The target is a DUF7674 domain-containing protein from Paenibacillaceae: MDYEELINYLLIQFPSLKEEYLENEHMHGLPHCVYETILVPEIEVWCKTKNDNNLVKLSDFLEELLLSDDSKIKEVVNVSVLEPIVLGSKDIIPYLSRHLHEVSQQELDYWQKRYSINDN

The starting design is a 63-residue minibinder: SNWGNLSEEEKEEVIEKLEETVEIATNMQKGIKKMPGKRAKRMRPLLMRDLRNQLDMIEEMAQ

Folding the sequences together gives this model.
């Protein structure tokens, strides 16, 4: 899978996101916009409603993307999923971390540390 | 840049990607104009990240 497939892969894995994606044509072809503005709010909902089935799928999904050789894919996950969660959704991090695999947790820890230092 | 080293097919692919990028940016800017100001402020930096990646991909194709 390469960078240009990121949006389609997301919608195949999480078909419930498709309606919002289709309603927002201005985001078509823009992975950073789609991941941060469509996926991240759903991650917040899944954590707050304890939707473990989606969180297990999410953790597998994020780990797969972070193991990609394509640096643009890793950038989307880091900058448009993990960083926004650290900056704006700190309350869900303990529950989300229960599901994350090793690489995803390492990257989340990096962002938590980066903004903890800057906040001090 | 290595533009002169590209085949005609490779040049056509670069031009097509540039045209696609302009169309994507144009559609997003039109959408931002219709958004409430708070949402528009959020969307502009995300658009810039996506456009930067598109331009990076085009630059890589031209090498």
């Amino acid at each position: 899978m390469d960078y240009e497939e990121l949006i389609n892969y997301l919608l195949i894995q999480f078909p419930s996101l498709k309606e919002e994606y289709l309603e927002n044509e201005h985001m078509h072809g823009l992975p950073h916009c789609v991941y941060e503005t469509i996926l991240v709010p759903e991650i917040e909902v899944w954590c707050k409603t304890k939707n473990d089935n989606n969180l297990v799928k999410l953790s597998d999904f994020l780990e797969e993307l972070l193991l990609s050789d394509d640096s643009k894919i890793k950038e989307v996950v880091n900058v448009s999923v993990l960083e926004p969660i650290v900056l704006g959704s700190k309350d869900i991090i303990p529950y989300l971390s229960r599901h994350l695999h090793e690489v995803s947790q390492q990257e989340l820890d990096y962002w938590q540390k980066r903004y903890s230092i800057n906040d001090n | 840049s290595n533009w002169g080293n590209l085949s005609e097919e490779e040049k056509e692919e670069v031009i097509e990607k540039l045209e696609e990028t302009v169309e994507i940016a144009t559609n997003m800017q039109k959408g931002i104009k219709k958004m409430p100001g708070k949402r528009a402020k959020r969307m502009r930096p995300l658009l810039m990240r996506d456009l930067r990646n598109q331009l990076d991909m085009i630059e890589e194709m031209a090498q």

The site centres on a target loop carrying His26, Met27 and Leu30, and the following helix with Pro31, His32, Cys33 and Glu36. Other target helices contribute Tyr3, Glu4, Lys72, Glu75 and Val79. The binder meets this surface with two helices of its own. Every structure and every verdict on binding here comes from computation rather than measurement. Each mutant of the binder is compared with the parent sequence, meaning the best design so far.

Met57, on the binder's second helix, rests against target Tyr3, Glu4 and Lys72. Would you call M57I better, worse or a tie? Better, by prediction, and it becomes the parent sequence. Ile57 keeps Tyr3 and Glu4 but releases Lys72. Binder Arg49 gains a salt bridge to target Glu75 and binder Asp50 a hydrogen bond to target Tyr3, while binder Asn53 loses its hydrogen bonds to both. The compact side chain may let its neighbours settle differently.

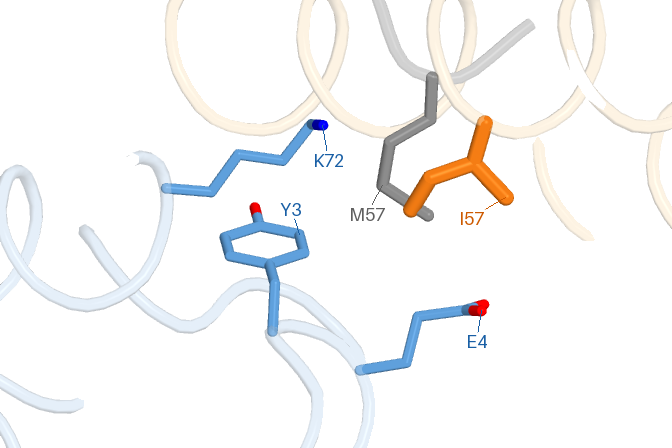
M57I beside target Tyr3, Glu4 and Lys72, with the old side chain gray, the new one orange and target residues blue. Dashes in these pictures mark polar contacts in a single prediction; some don't hold up in repeat predictions, and the text doesn't count them.

Could I57L, replacing that isoleucine against target Tyr3 and Glu4, strengthen binding? No, predicted binding falls sharply, and isoleucine stays. Leucine touches the same two residues, and binder Asn53 even regains its bond to Tyr3, so the contacts do not explain the loss.

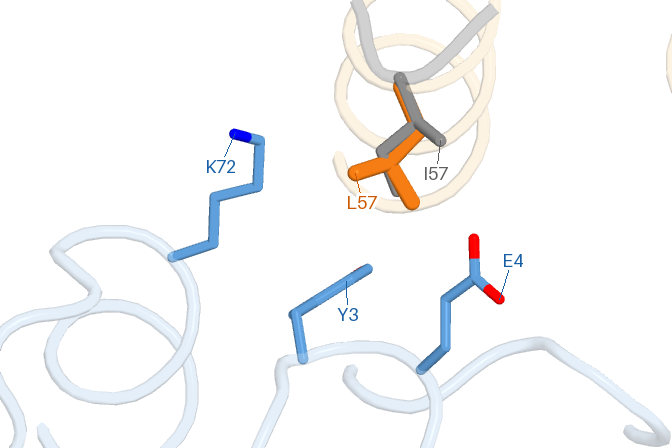
I57L with target Tyr3, Glu4 and Lys72.

Binder Ile24, on the first helix, touches target Leu30, while Arg49, on the second, lies against target His32 and Val79 and pairs with Glu75. Where does the mutant with I24M and R49Y stand? It is predicted to be ahead, and both mutations carry forward. Met24 reaches target Gly29 as well as Leu30, and Tyr49 keeps His32 and Val79 without the salt bridge. Improved packing may outweigh the lost charge pair, though neither mutation can be credited alone.

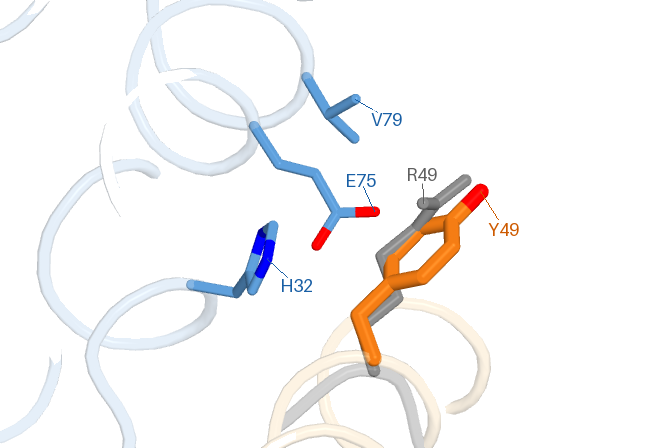
R49Y with target His32, Glu75 and Val79.

On the binder's second helix, Arg39 grazes target Thr37, and Leu46 nestles against target His32, Cys33 and Glu36. Do R39L and L46N leave binding intact? No, together they severely impair modelled binding and are dropped. Leu39 makes no lasting contact, while Asn46 keeps all three neighbours and adds a hydrogen bond to Glu36. Burying a polar amide may cost more than that bond repays, although losing Arg39 could also matter.

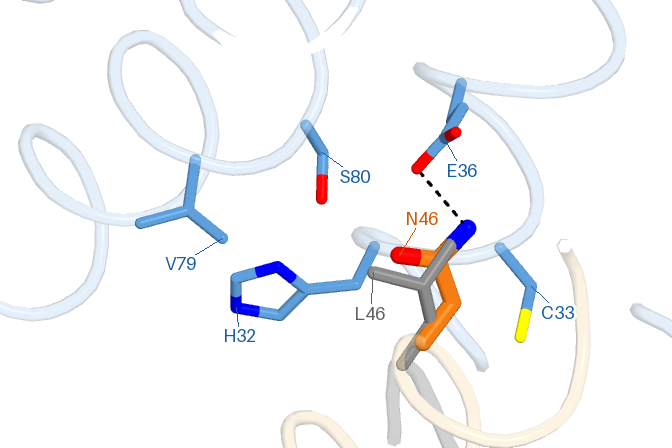
L46N among target His32, Cys33, Glu36, Val79 and Ser80.

Next along that helix, Leu47 leans on target Leu30. Does L47I gain or lose affinity? It loses predicted affinity, so leucine stays. Ile47 gives up Leu30 and only brushes target Cys33, although binder Met43 picks up target Met27. Branching closer to the backbone probably puts the bulk out of reach of Leu30.

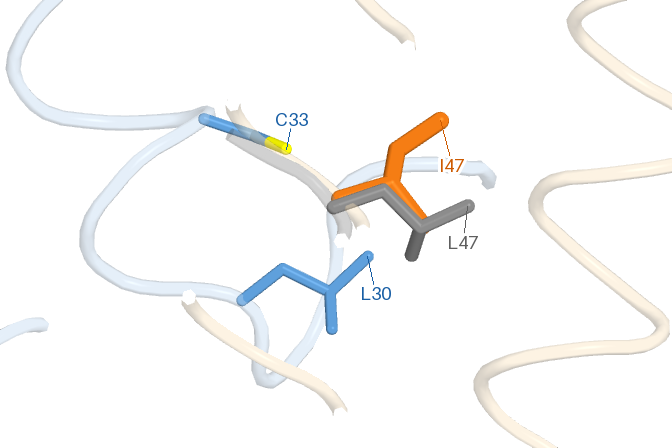
L47I with target Leu30 and Cys33.

Binder Asn27, on the first helix, skims target His26; Leu46 sits against target His32, Cys33 and Glu36; and Glu60, late in the binder's second helix, has no steady partner. Is combining N27Q, L46M and E60K better, worse or a tie? Far worse, the prediction says, and none is kept. Gln27 still skims His26, Met46 trades Cys33 for target Val79 and Ser80, and Lys60 lands near target Lys72. Repulsion between the lysines and the shifted packing are both plausible causes.

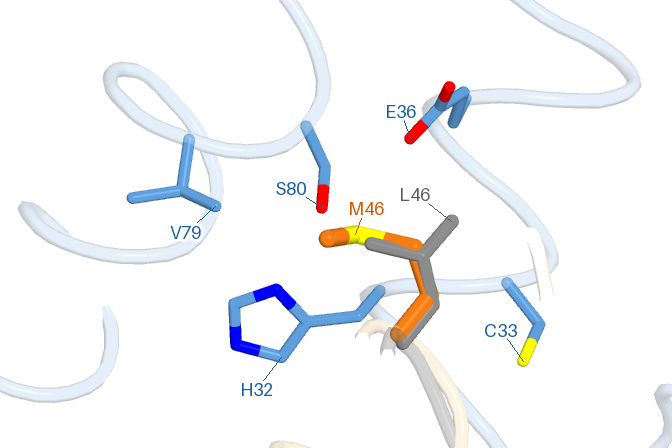
L46M among target His32, Cys33, Glu36, Val79 and Ser80.

Like Asn27, Met35 in the binder's connecting loop makes only light contact with target His26. Could N27Q with M35Y improve binding? No, binding is expected to weaken greatly, and the parent sequence stands. Both new residues press on His26, and Tyr35 hydrogen bonds to target Asn24. However, binder Met28 loses target His26 and Met27, and binder Met24 loses target Gly29. The new contacts seem to displace more useful ones.

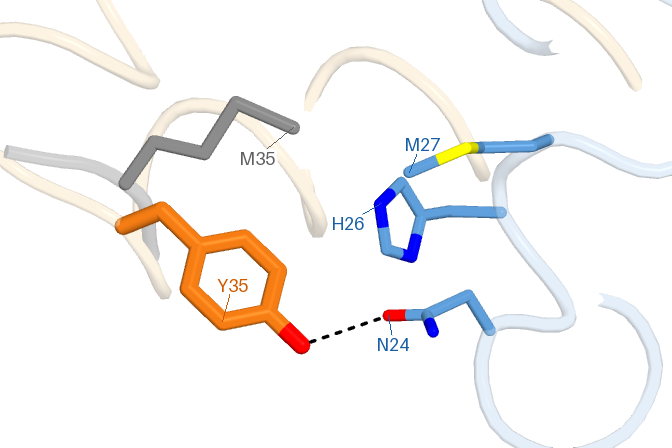
M35Y with target Asn24, His26 and Met27.

Asp50, on the binder's second helix, fits against target Leu30, Pro31 and His32, and hydrogen bonds to Tyr3 and the backbone of His32 and Cys33. Where does D50G stand against the parent sequence? Behind it in predicted binding, so aspartate remains. Glycine scarcely reaches target Tyr3 and Leu30, and binder Met28 loses much of its packing. New polar links from binder Asn53 and Asp56 to target Lys72 apparently cannot replace a carboxylate that caps the start of a target helix.

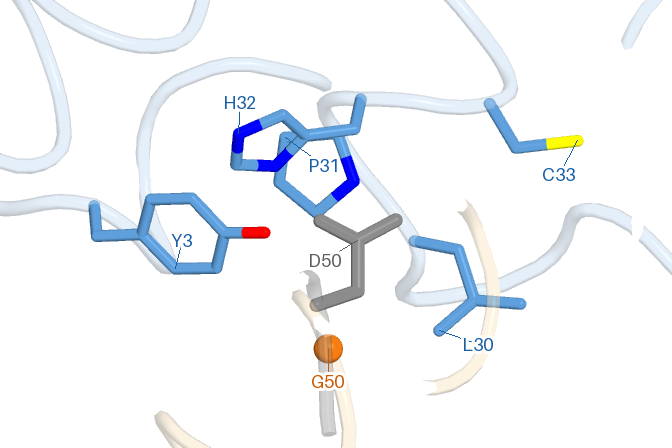
D50G with target Tyr3, Leu30, Pro31, His32 and Cys33.

On the binder's first helix, Met28 spreads across target His26, Met27, Leu30 and Cys33. Binder Ile32 has no stable contact, and binder Arg39 grazes target Thr37. Does binding survive M28T, I32L and R39E? It is predicted to suffer badly, and all three are discarded. Thr28 hydrogen bonds to the His26 backbone but packs only against Leu30, and neither Leu32 nor Glu39 engages the target. Losing methionine's long reach is a likely cause, though it is not tested alone.

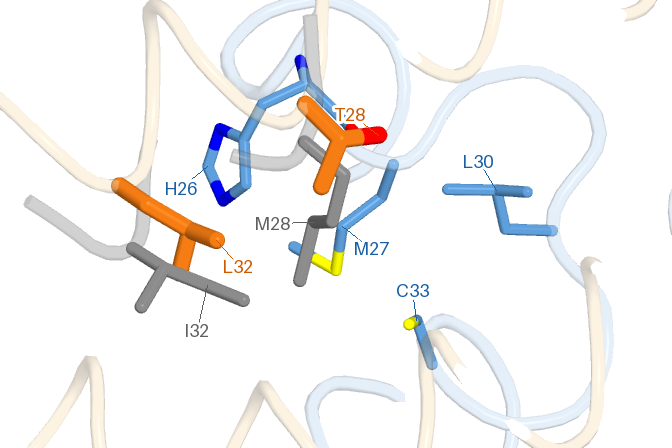
M28T and I32L with target His26, Met27, Leu30 and Cys33.

Gly31, on the binder's first helix, just brushes target His26. Does G31A gain or lose affinity? It loses a great deal of computed affinity, and glycine stays. Binder Ala31, Asn27 and Lys30 now all meet His26, while binder Met28 loses target His26 and Met27, and binder Met24 loses target Gly29. Even one added methyl group seems enough to change how this helix sits on the target loop.

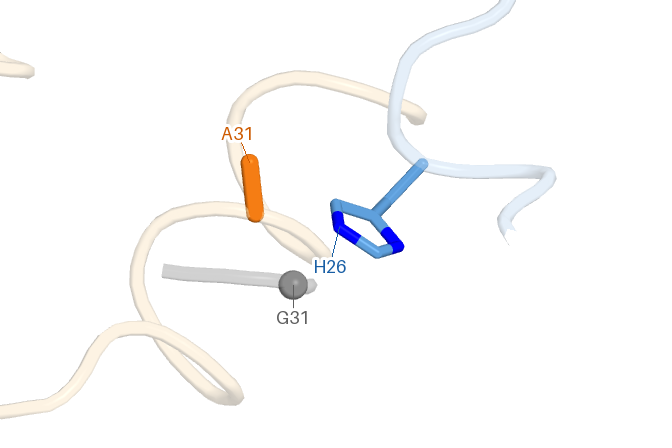
G31A beside target His26.

On the binder's second helix, Leu47 touches target Leu30 and Arg52 forms a salt bridge with target Glu75. Is the mutant with L47D and R52N better, worse or a tie? It is modelled as much worse and is set aside. Asp47 only grazes target Leu30 and Cys33, Asn52 finds no steady partner, and binder Met24 and Met28 again lose loop contacts. A charge in a nonpolar spot and a broken salt bridge may both contribute.

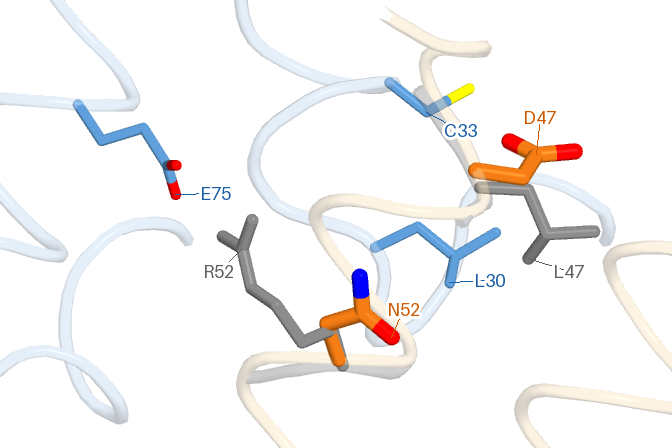
L47D and R52N with target Leu30, Cys33 and Glu75.

Binder Met24 lies along target Gly29 and Leu30. Could M24K strengthen binding? Yes, it is predicted to, and it enters the parent sequence. Lys24 touches the same two residues. Its hydrocarbon stem may do the packing while its charged tip suits an acidic target, but the contacts themselves show no reason for the gain.

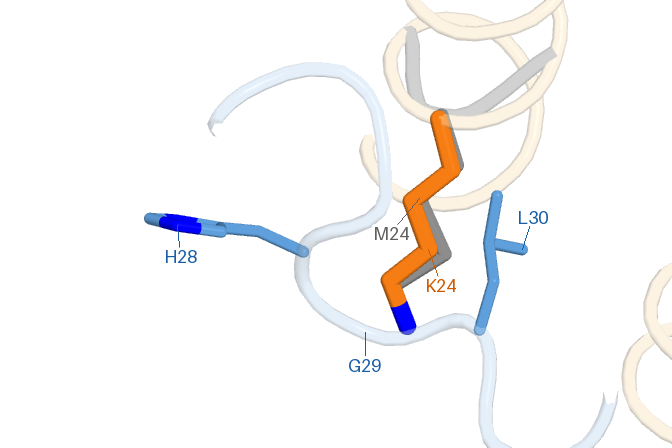
M24K with target His28, Gly29 and Leu30.

Gln54, on the binder's second helix, only skims target Tyr3 and Glu4. Where does Q54F stand? About level with the parent sequence in predicted binding, so it is not adopted here. The ring settles against target Tyr3, Glu4 and Pro31, binder Asn53 hydrogen bonds to Tyr3, and binder Ile57 trades target Glu4 for Lys72. The gains and losses may roughly cancel.

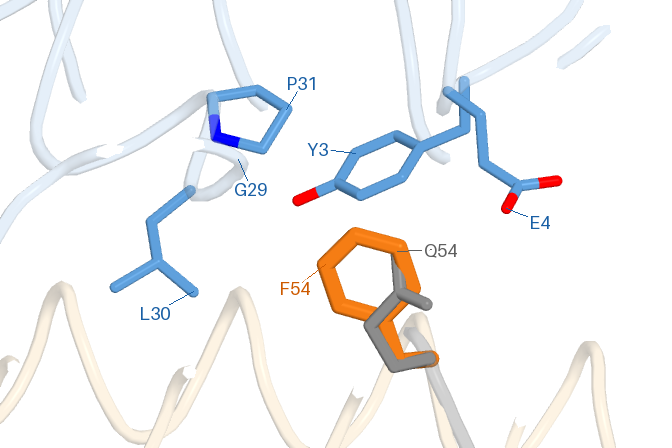
Q54F with target Tyr3, Glu4, Gly29, Leu30 and Pro31.

Gln29, on the binder's first helix, has no lasting contact with the target. Does Q29M leave binding intact? Yes, modelled binding is essentially untouched, and the parent sequence stays. Methionine finds no partner either, which probably explains the indifference.

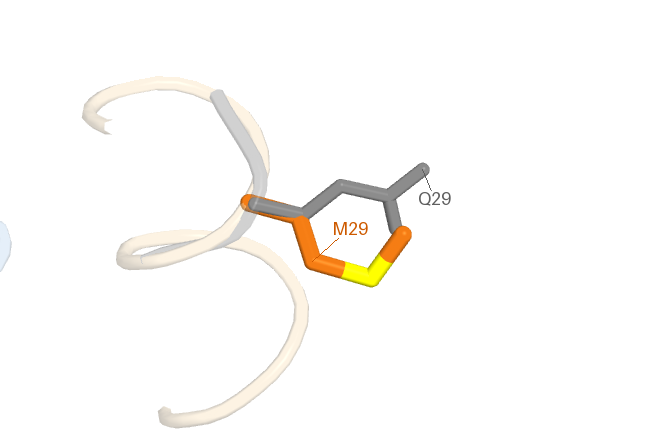
Q29M, with no target residue near enough to draw.

Return to binder Leu46, against target His32, Cys33 and Glu36. Does L46V gain or lose affinity? Neither: predicted affinity is about the same, and leucine is retained. Valine keeps His32 and Cys33 but loses Glu36, while binder Leu47 gains Cys33 and binder Met28 forms a backbone hydrogen bond with target His26. A smaller nonpolar residue appears to be tolerated here.

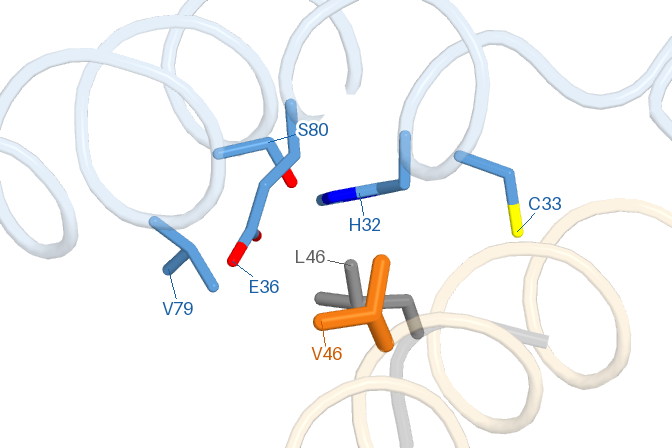
L46V among target His32, Cys33, Glu36, Val79 and Ser80.

Binder Lys24 rests on target Gly29 and Leu30, and binder Asp50 bonds to target Tyr3 and the backbone of His32 and Cys33. Is K24R with D50E better, worse or a tie? Far worse by prediction, so neither is kept. Glu50 preserves aspartate's contacts, Arg24 exchanges Leu30 for a salt bridge with target Glu4, and binder Leu47 also loses Leu30. The longer side chains may lift the binder off that leucine, though their effects cannot be separated.

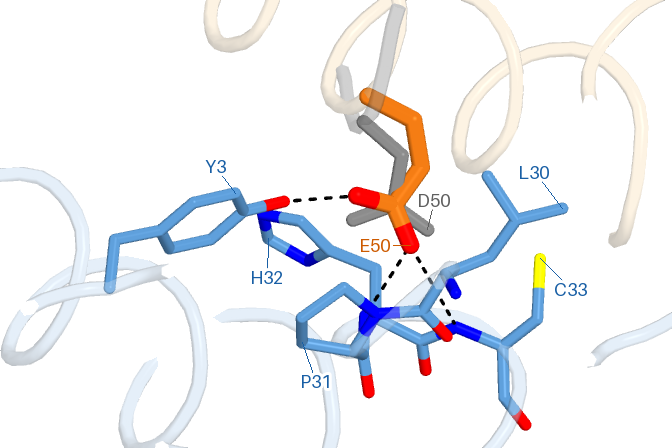
D50E with target Tyr3, Leu30, Pro31, His32 and Cys33.

Binder Lys24 still touches target Gly29 and Leu30; on the binder's second helix, Pro45 has no steady contact and Gln54 skims target Tyr3 and Glu4. Could K24M, P45K and Q54F together improve binding? Yes, predicted binding improves, and all three are kept. Met24 holds the same partners, Lys45 makes no lasting contact, and Phe54 covers target Tyr3, Glu4 and Pro31. Binder Met28 and Asn53 gain hydrogen bonds to target His26 and Tyr3, respectively. Since methionine previously trailed lysine and Q54F alone tied, removing a helix-straining proline is a tempting explanation, but the mutations may also depend on one another.

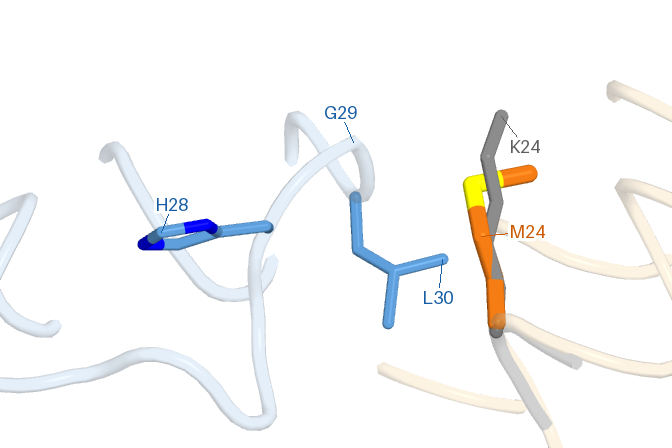
K24M with target His28, Gly29 and Leu30.

This mutant is the best design overall, predicted to bind far better than the start, from which it differs by I24M, P45K, R49Y, Q54F and M57I: SNWGNLSEEEKEEVIEKLEETVEMATNMQKGIKKMPGKRAKRMRKLLMYDLRNFLDIIEEMAQ

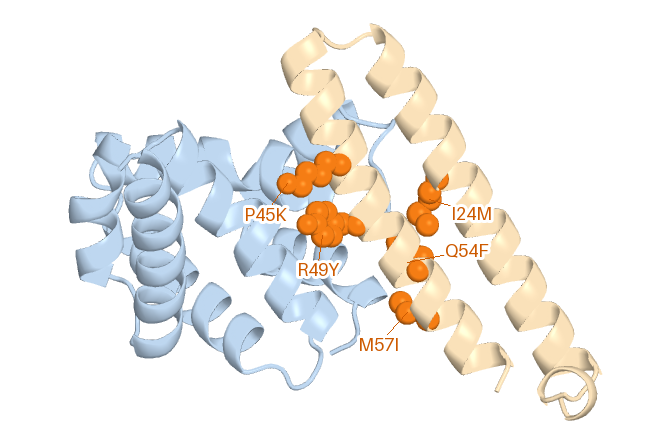
The final complex, with the target pale blue, the binder pale orange and side chains that differ from the start as orange spheres.

So what does this target want from a binder? The predictions favor a short carboxylate, Asp50, bonded to target Tyr3 and the backbone of His32 and Cys33, with nonpolar packing around it. On the binder, that means Met28 spanning the target loop, Leu47 against target Leu30, and leucine or valine at 46. Position 24 suits a long, flexible chain along target Gly29 and Leu30, with lysine ahead of methionine in direct comparison. Position 31 is best left as glycine, and position 57 prefers isoleucine to methionine or leucine. Binder Tyr49, Phe54 and Lys45 belong to favored combinations without a demonstrated benefit of their own, while binder Lys17, Arg42 and Arg52 pair with target Glu4, Glu36 and Glu75.

The predictions disfavor mutants that put polar residues at 46 or 47, shorten Met28, remove or lengthen the acid at 50, or bring a lysine near target Lys72, although most of those changes come with other mutations. They also repeatedly disfavor crowding target His26 at the expense of the packing made by binder residues 24 and 28.